Side-chain replacements in a minibinder against a ribonuclease HI family protein

The target is a ribonuclease HI family protein from a candidate division WS1 bacterium.

Target sequence: MGAIREAGRAIRFEGAREVCIGREACAGEITEAVLHADGASLGNPGPAGAGFVLETPDGRLISEGSVPLEPTTVNVAEYRALIAGLSEAQRLKIRTVHALLDSQLIVRQLSGEYRVKAAILRPLYQWASKLISKFEHFDCRHVPREQNARADELAGEAAKKSKERHGRNGR

Starting binder sequence: SEKMKRMRNFVKAIRHMLTDDERSVYLAIAKAYEEVEKEGDSDAMALKAYKAFKAIIEASDLPEITKDHLLDQLADAQ

Computed backbone of the complex, before any changes:
């Protein structure tokens, strides 16, 4: 994490008129990312996790996350993974996101091809849509699971943590 | 009461908007709903629940993005 950011070039500020904009012109600034997102549920429903990876378009790691969830379904976990990744991209001031998901359901719901019928998913769809609207560009497509392997691994790790926490709480 | 039903549905929905690390906020809201429900099922109780949920969300350590979304969902349920 720090090595990538600290290896960036120093940013030169132009005169006085753009000093407050200088941080956006930083050589280490990343404005375009590929987001891999995947959810896991052990039992569906069951202990769940969300995993995401943000990379530059040429494959350099920007950020990744493994987020344990309350027990839930795989569809909820997959939405939560997308939301977690979009939230991180927004925190990092990324303006363009290309999302890759292993869920055709979510991809088609976001494109408007499928109506969001499930009451449990509607608030998640609304949250994701609000986050998406804040990027200058967003697109989303389905990819086979093997192309999302790292996000899948992170989601699985998070689901295992969820299982440990709920097993311990159940004592 | 329709407003009380909407408050209950809000509690059910937010369980899925929070991470496992944020569970204490969900539990606080669920407990507040249960306490208000014991007092009655009316629009007055729904308003009491609304105020309690809003206070819990605003006082929490949730990320601002999460607070904004929860408060939007709560306002829609009112």
């Amino acid at each position: 994490m720090g090595a990538i950011r600290e290896a960036g070039r120093a940013i030169r500020f132009e005169g006085a008129r753009e000093v407050c904009i200088g941080r956006e012109a930083c050589a280490g600034e990343i404005t375009e990312a590929v987001l891999h997102a995947d959810g896991a549920s052990l039992g569906n429903p069951g202990p769940a996790g969300a995993g995401f990876v943000l990379e530059t378009p040429d494959g350099r790691l920007i950020s990744e996350g493994s987020v344990p969830l309350e027990p839930t379904t795989v569809n909820v976990a997959e939405y939560r993974a997308l939301i977690a990744g979009l939230s991180e991209a927004q925190r990092l001031k990324i303006r363009t996101v290309h999302a890759l998901l292993d869920s055709q359901l979510i991809v088609r719901q976001l494109s408007g091809e499928y109506r969001v019928k499930a009451a449990i998913l509607r608030p998640l769809y609304q949250w994701a849509s609000k986050l998406i609207s804040k990027f200058e560009h967003f697109d989303c497509r389905h990819v086979p699971r093997e192309q999302n392997a790292r996000a899948d691994e992170l989601a699985g790790e998070a689901a295992k943590k969820s299982k440990e926490r709920h097993g311990r709480n159940g004592r | 009461s329709e407003k009380m039903k909407r408050m209950r549905n809000f509690v059910k929905a937010i369980r899925h908007m929070l991470t496992d690390d944020e569970r204490s906020v969900y539990l606080a809201i669920a407990k507040a709903y249960e306490e208000v429900e014991k007092e009655g099922d009316s629009d007055a109780m729904a308003l009491k629940a609304y105020k309690a949920f809003k206070a819990i969300i605003e006082a929490s350590d949730l990320p601002e993005i999460t607070k904004d979304h929860l408060l939007d969902q709560l306002a829609d349920a009112q």

All structures and binding effects described here are model predictions, not experimental observations.

The binder's R23, in helix 2, lies against target E70 and forms a salt bridge with it. What does the replacement R23Y do?

Result: It is predicted to diminish binding, so the starting design remains the parent, the best design so far. The variant has no reliable bound pose, which leaves tyrosine's contacts unknown.

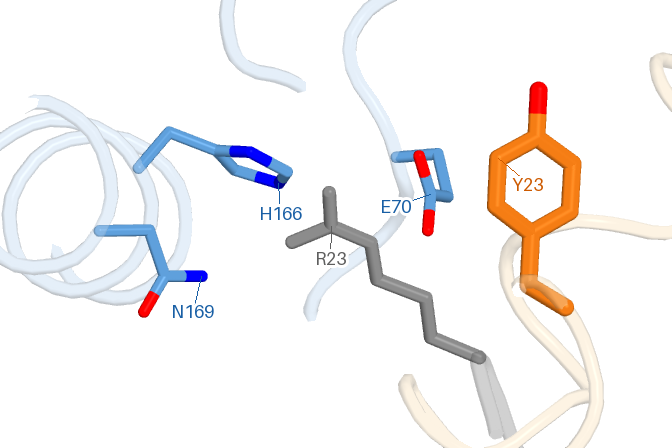
R23Y is overlaid on the parent's pose near target E70, H166 and N169, with the old side chain gray, the new one orange and target residues blue. These views use one predicted model apiece and draw its polar contacts as dashes; only those that persist from model to model count as bonds in the text.

Binder M17, in helix 1, rests on target P123 and W127 and makes a backbone hydrogen bond to target R80. What if M17T accompanies R23Y, the change opposite target E70?

Result: The pair is computed to be unfavorable, and its placement is uncertain. Threonine may be too short to cover the proline and tryptophan rings, but R23Y could account for the loss alone.

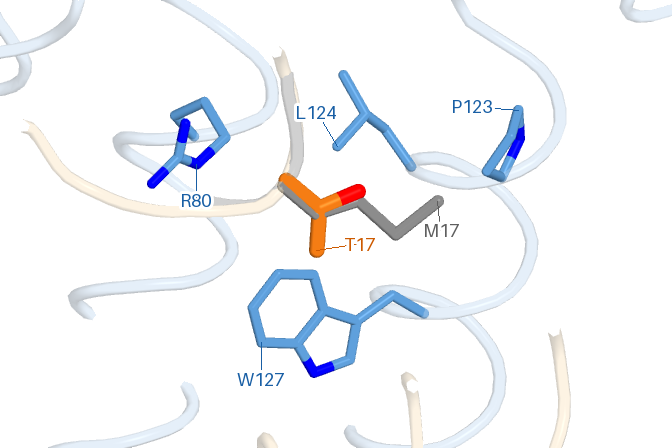
M17T is shown with target R80, P123, L124 and W127.

In the loop after helix 1, binder D21 forms a salt bridge with target R165. How does D21Y fare?

Result: This replacement is predicted to diminish binding. No dependable pose emerges, though a neutral ring presumably cannot supply the carboxylate's attraction to arginine.

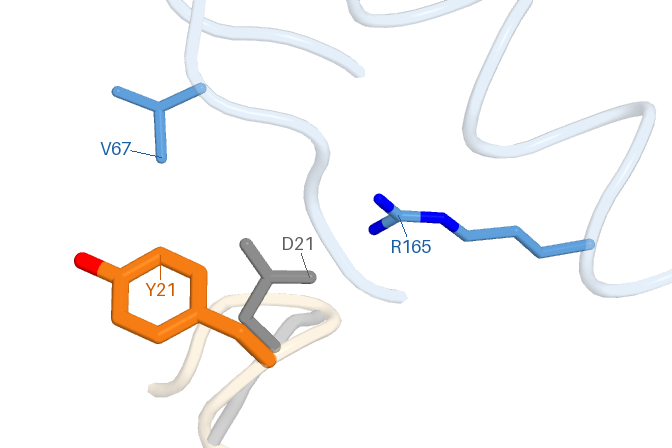
D21Y is overlaid on the parent's pose beside target V67 and R165.

Neither E35 in the binder's helix 2 nor P63 in a later loop touches the target consistently. What follows from combining E35D and P63F?

Result: Together they are computed to be unfavorable, with no trustworthy pose. The contacts offer no explanation, and neither replacement can be singled out.

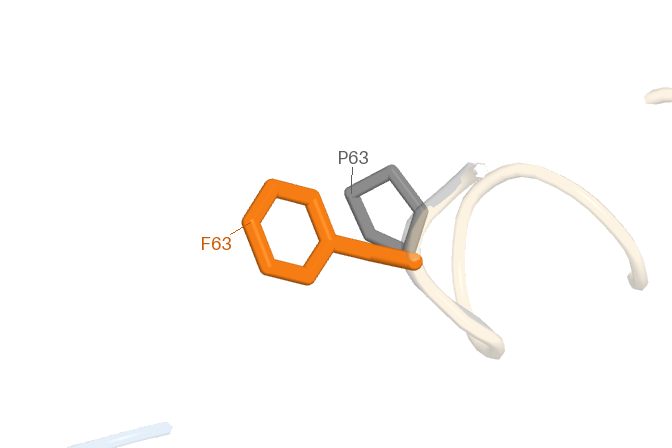
P63F is overlaid on the parent's pose, with no target residue near enough to draw.

On helix 4, binder D72 makes a salt bridge to target K130. What is the effect of D72N?

Result: The change is predicted to diminish binding, and the variant cannot be placed with confidence. Asparagine keeps aspartate's size but lacks its charge, which suggests that the charge matters here.

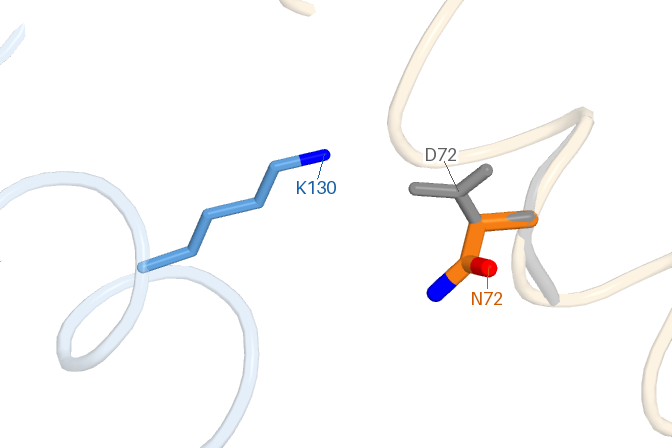
D72N is shown with target K130.

Binder loop residue D20 lies against target P68 and L69, sharing a backbone hydrogen bond with P68. It also forms a salt bridge with target R165, hydrogen-bonds to H166 and sits near the acidic E70. What happens with D20V?

Result: D20V is predicted to boost binding greatly, and this variant becomes the parent. Valine keeps the backbone bond and nestles among target P68, L69, E70 and R165. Better packing and relief of repulsion from E70 probably outweigh losing aspartate's polar contacts and the backbone bond from binder L18 to target R80.

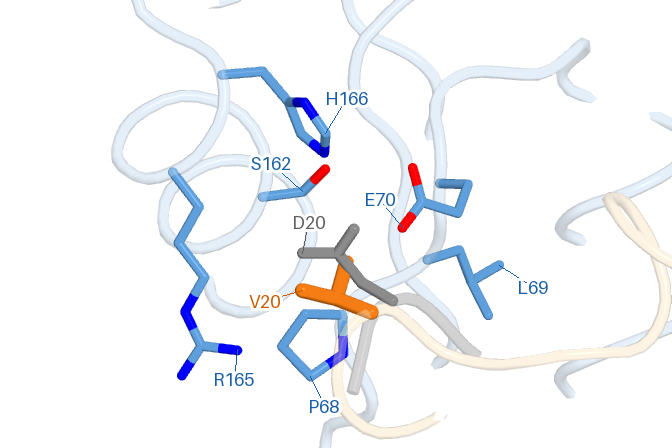
D20V is shown with target P68, L69, E70, S162, R165 and H166.

In the same loop, binder L18 now only grazes target E70 and R80. What does L18N bring?

Result: It is computed to be strongly unfavorable. Asparagine contacts target L69 and hydrogen-bonds to R80 and, backbone to backbone, to E70, while binder E22 gains a salt bridge to R80. However, the binder shifts: its H16 loses a bond to target T72, and its M17 lets go of target R80 and P123. The new polar contacts seem to be worth less than those they displace.

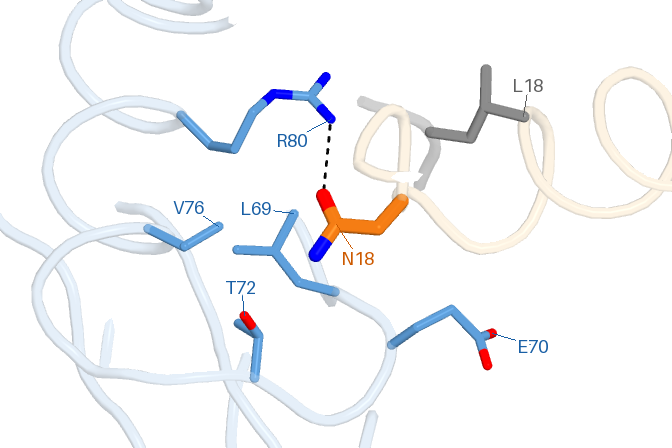
L18N is shown with target L69, E70, T72, V76 and R80.

Binder R23 still forms its salt bridge with target E70. How does R23Y behave in the parent carrying V20?

Result: Here it is predicted to diminish binding sharply. Tyrosine leans on target E70 and R171, and binder I65 loses contact with target W127. The bulky ring's packing appears to be a poor substitute for a polar bond to E70.

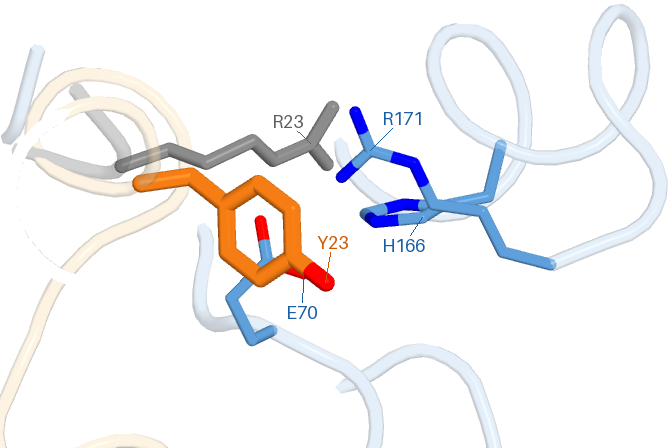
R23Y is shown with target E70, H166 and R171.

Binder H16, in helix 1, hydrogen-bonds to target T72, sits against V76 and I120, and bonds to R80 through its backbone. What comes of H16L?

Result: The computed effect is highly unfavorable. Leucine retains the contacts with target R80 and I120 but not those with T72 and V76, and the binder's helix 4 loses some contact with target P123 and W127. A purely nonpolar side chain apparently meets only part of this site's needs.

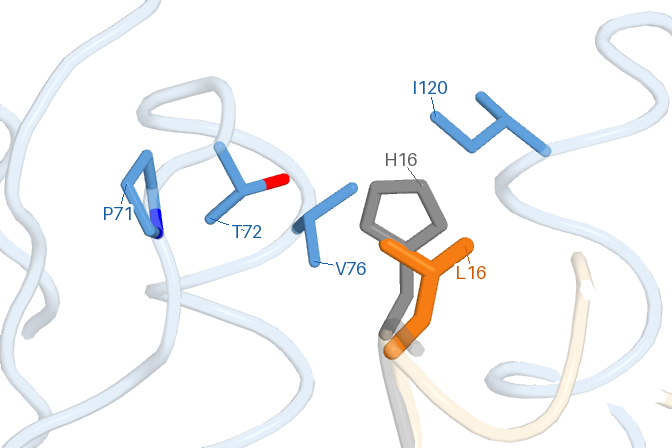
H16L is shown with target P71, T72, V76 and I120.

Binder N9 in helix 1 and D76 in helix 4 have no lasting contact with the target. What do N9E and D76Q do together?

Result: They are predicted to boost binding, and both pass into the new parent. Binder E9 still has no steady partner, while Q76 just brushes target Q126. Glutamine's longer reach may help, but so faint a contact explains little, and the credit cannot be divided.

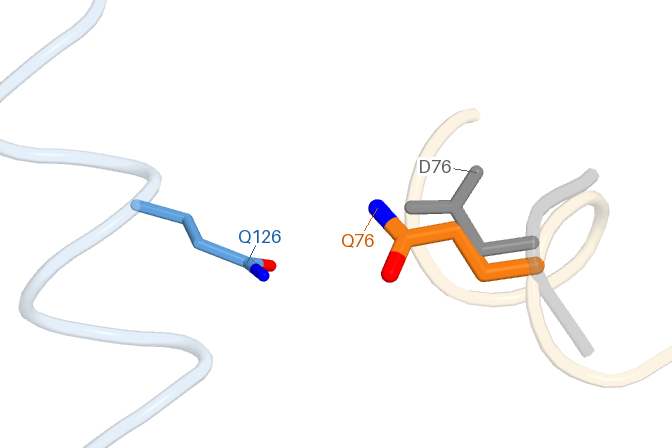
D76Q is shown with target Q126.

Binder H16 meets target T72, V76, R80 and I120, while binder H69, in helix 4, lies against target W127 and hydrogen-bonds to the backbone of P123. How does H16K combined with H69R turn out?

Result: This variant is computed to be very unfavorable and yields no reliable pose. Long, positive side chains may fit poorly where compact rings sat, though either replacement could be responsible.

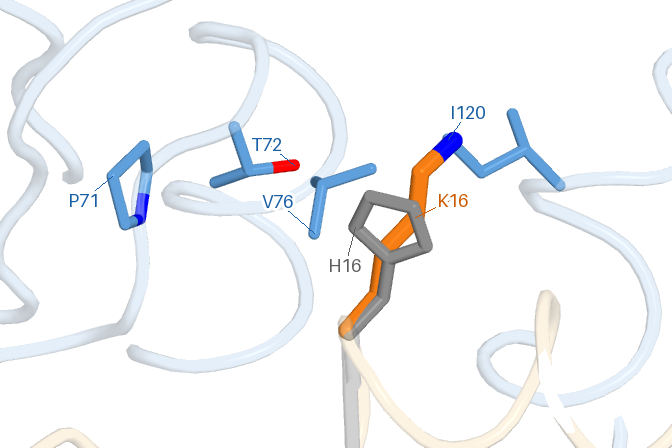
H16K is overlaid on the parent's pose near target P71, T72, V76 and I120.

What about H16E alone, at the binder position that bonds to target T72 and R80 and touches V76 and I120?

Result: H16E is predicted to diminish binding substantially. Glutamate keeps all those contacts, and only the packing around binder V20 and R23 changes, so the contacts do not readily explain the loss. One possibility is the cost of partly burying a charge beside the nonpolar target V76 and I120.

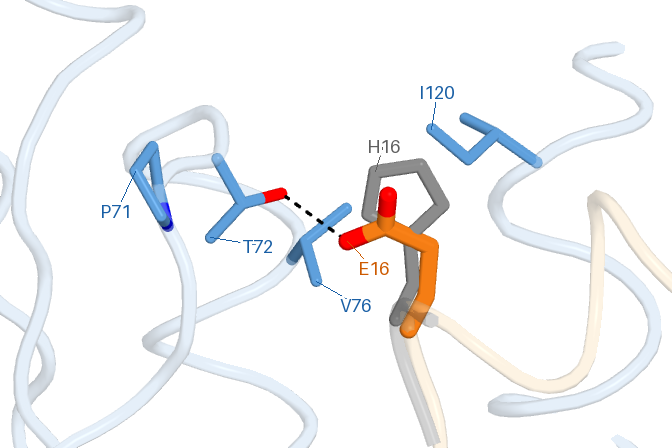
H16E is shown with target P71, T72, V76 and I120.

Binder loop residue T19 rests against V67 on a target strand. What is the outcome of T19D?

Result: The replacement is computed to be strongly unfavorable. Aspartate still touches V67 and adds salt bridges to target R5 and R80, but R80 trades its bond to the backbone of binder M17 for one to L18. That rearrangement, or stripping water from the carboxylate, may cost more than the salt bridges return.

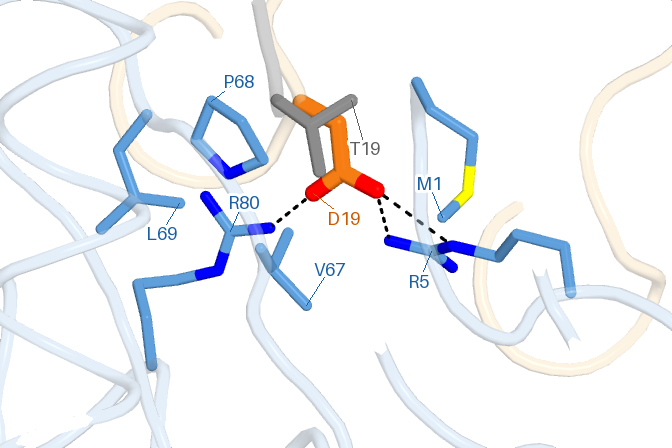
T19D is shown with target M1, R5, V67, P68, L69 and R80.

In the current parent, binder R23 lies against target E70 and H166, with a salt bridge to the first and a hydrogen bond to the second. What does R23H change?

Result: It is computed to be favorable and is carried forward. Histidine hydrogen-bonds to target E70 and touches N169, and binder L18 gains a backbone-to-backbone bond with E70. Binder H16 loses its bond to target R80, and binder V20 its packing with target L69 and S162. A compact polar ring may keep E70 engaged while letting the loop settle alongside it.

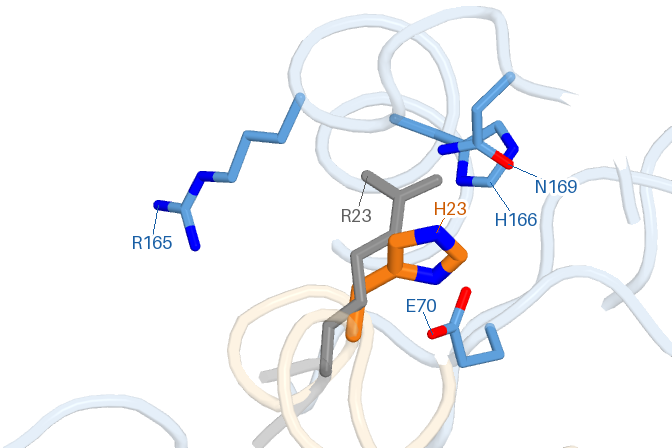
R23H is shown with target E70, R165, H166 and N169.

Binder T19 continues to touch target V67. How does T19I compare?

Result: It is predicted to diminish binding, so threonine stays. Isoleucine also touches V67, and binder V20 regains target L69, but the backbone bond between binder L18 and target E70 disappears. The larger side chain probably nudges the loop out of alignment.

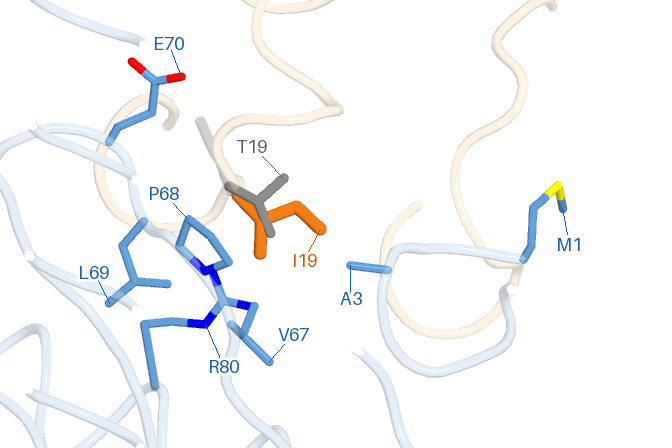
T19I is shown with target M1, A3, V67, P68, L69, E70 and R80.

The best design overall carries N9E, D20V, R23H and D76Q, which together are predicted to boost binding greatly over the start, with a confidently modelled interface.

Final binder sequence: SEKMKRMREFVKAIRHMLTVDEHSVYLAIAKAYEEVEKEGDSDAMALKAYKAFKAIIEASDLPEITKDHLLDQLAQAQ

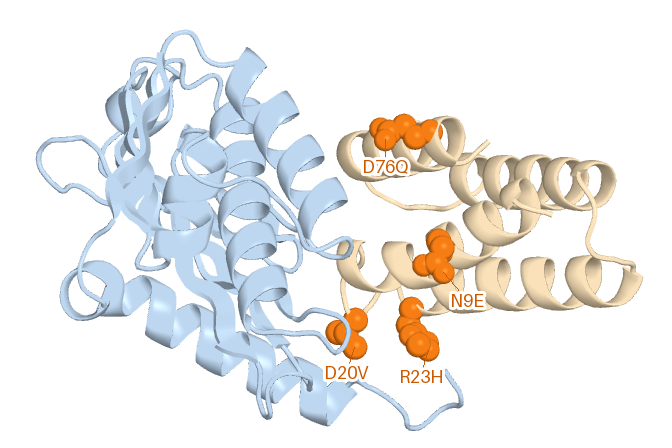
The final complex shows the target in pale blue and the binder in pale orange, with side chains that differ from the start as orange spheres.

Against this target, the predictions favor a binder loop whose backbone pairs with target P68 and E70. That loop does best with leucine at 18, a small neutral threonine at 19, a nonpolar valine at 20 and an acid at 21 facing target R165. On either side, histidines at binder positions 16 and 23 offer compact hydrogen-bonding rings to target T72 and E70.

The modelled interface continues along a target helix, where binder M17 and H69 cover target P123 and W127, supported by binder T66 on W127 and I65 on target L131. An acid at binder position 72 suits target K130, and glutamines at 73 and 76 hydrogen-bond to target Q126.

The predictions disfavor acids at binder positions 16, 19 and 20, leucine at 16, isoleucine at 19, tyrosine at 21 or 23, and new polar contacts that come at the price of displacing H16 and M17.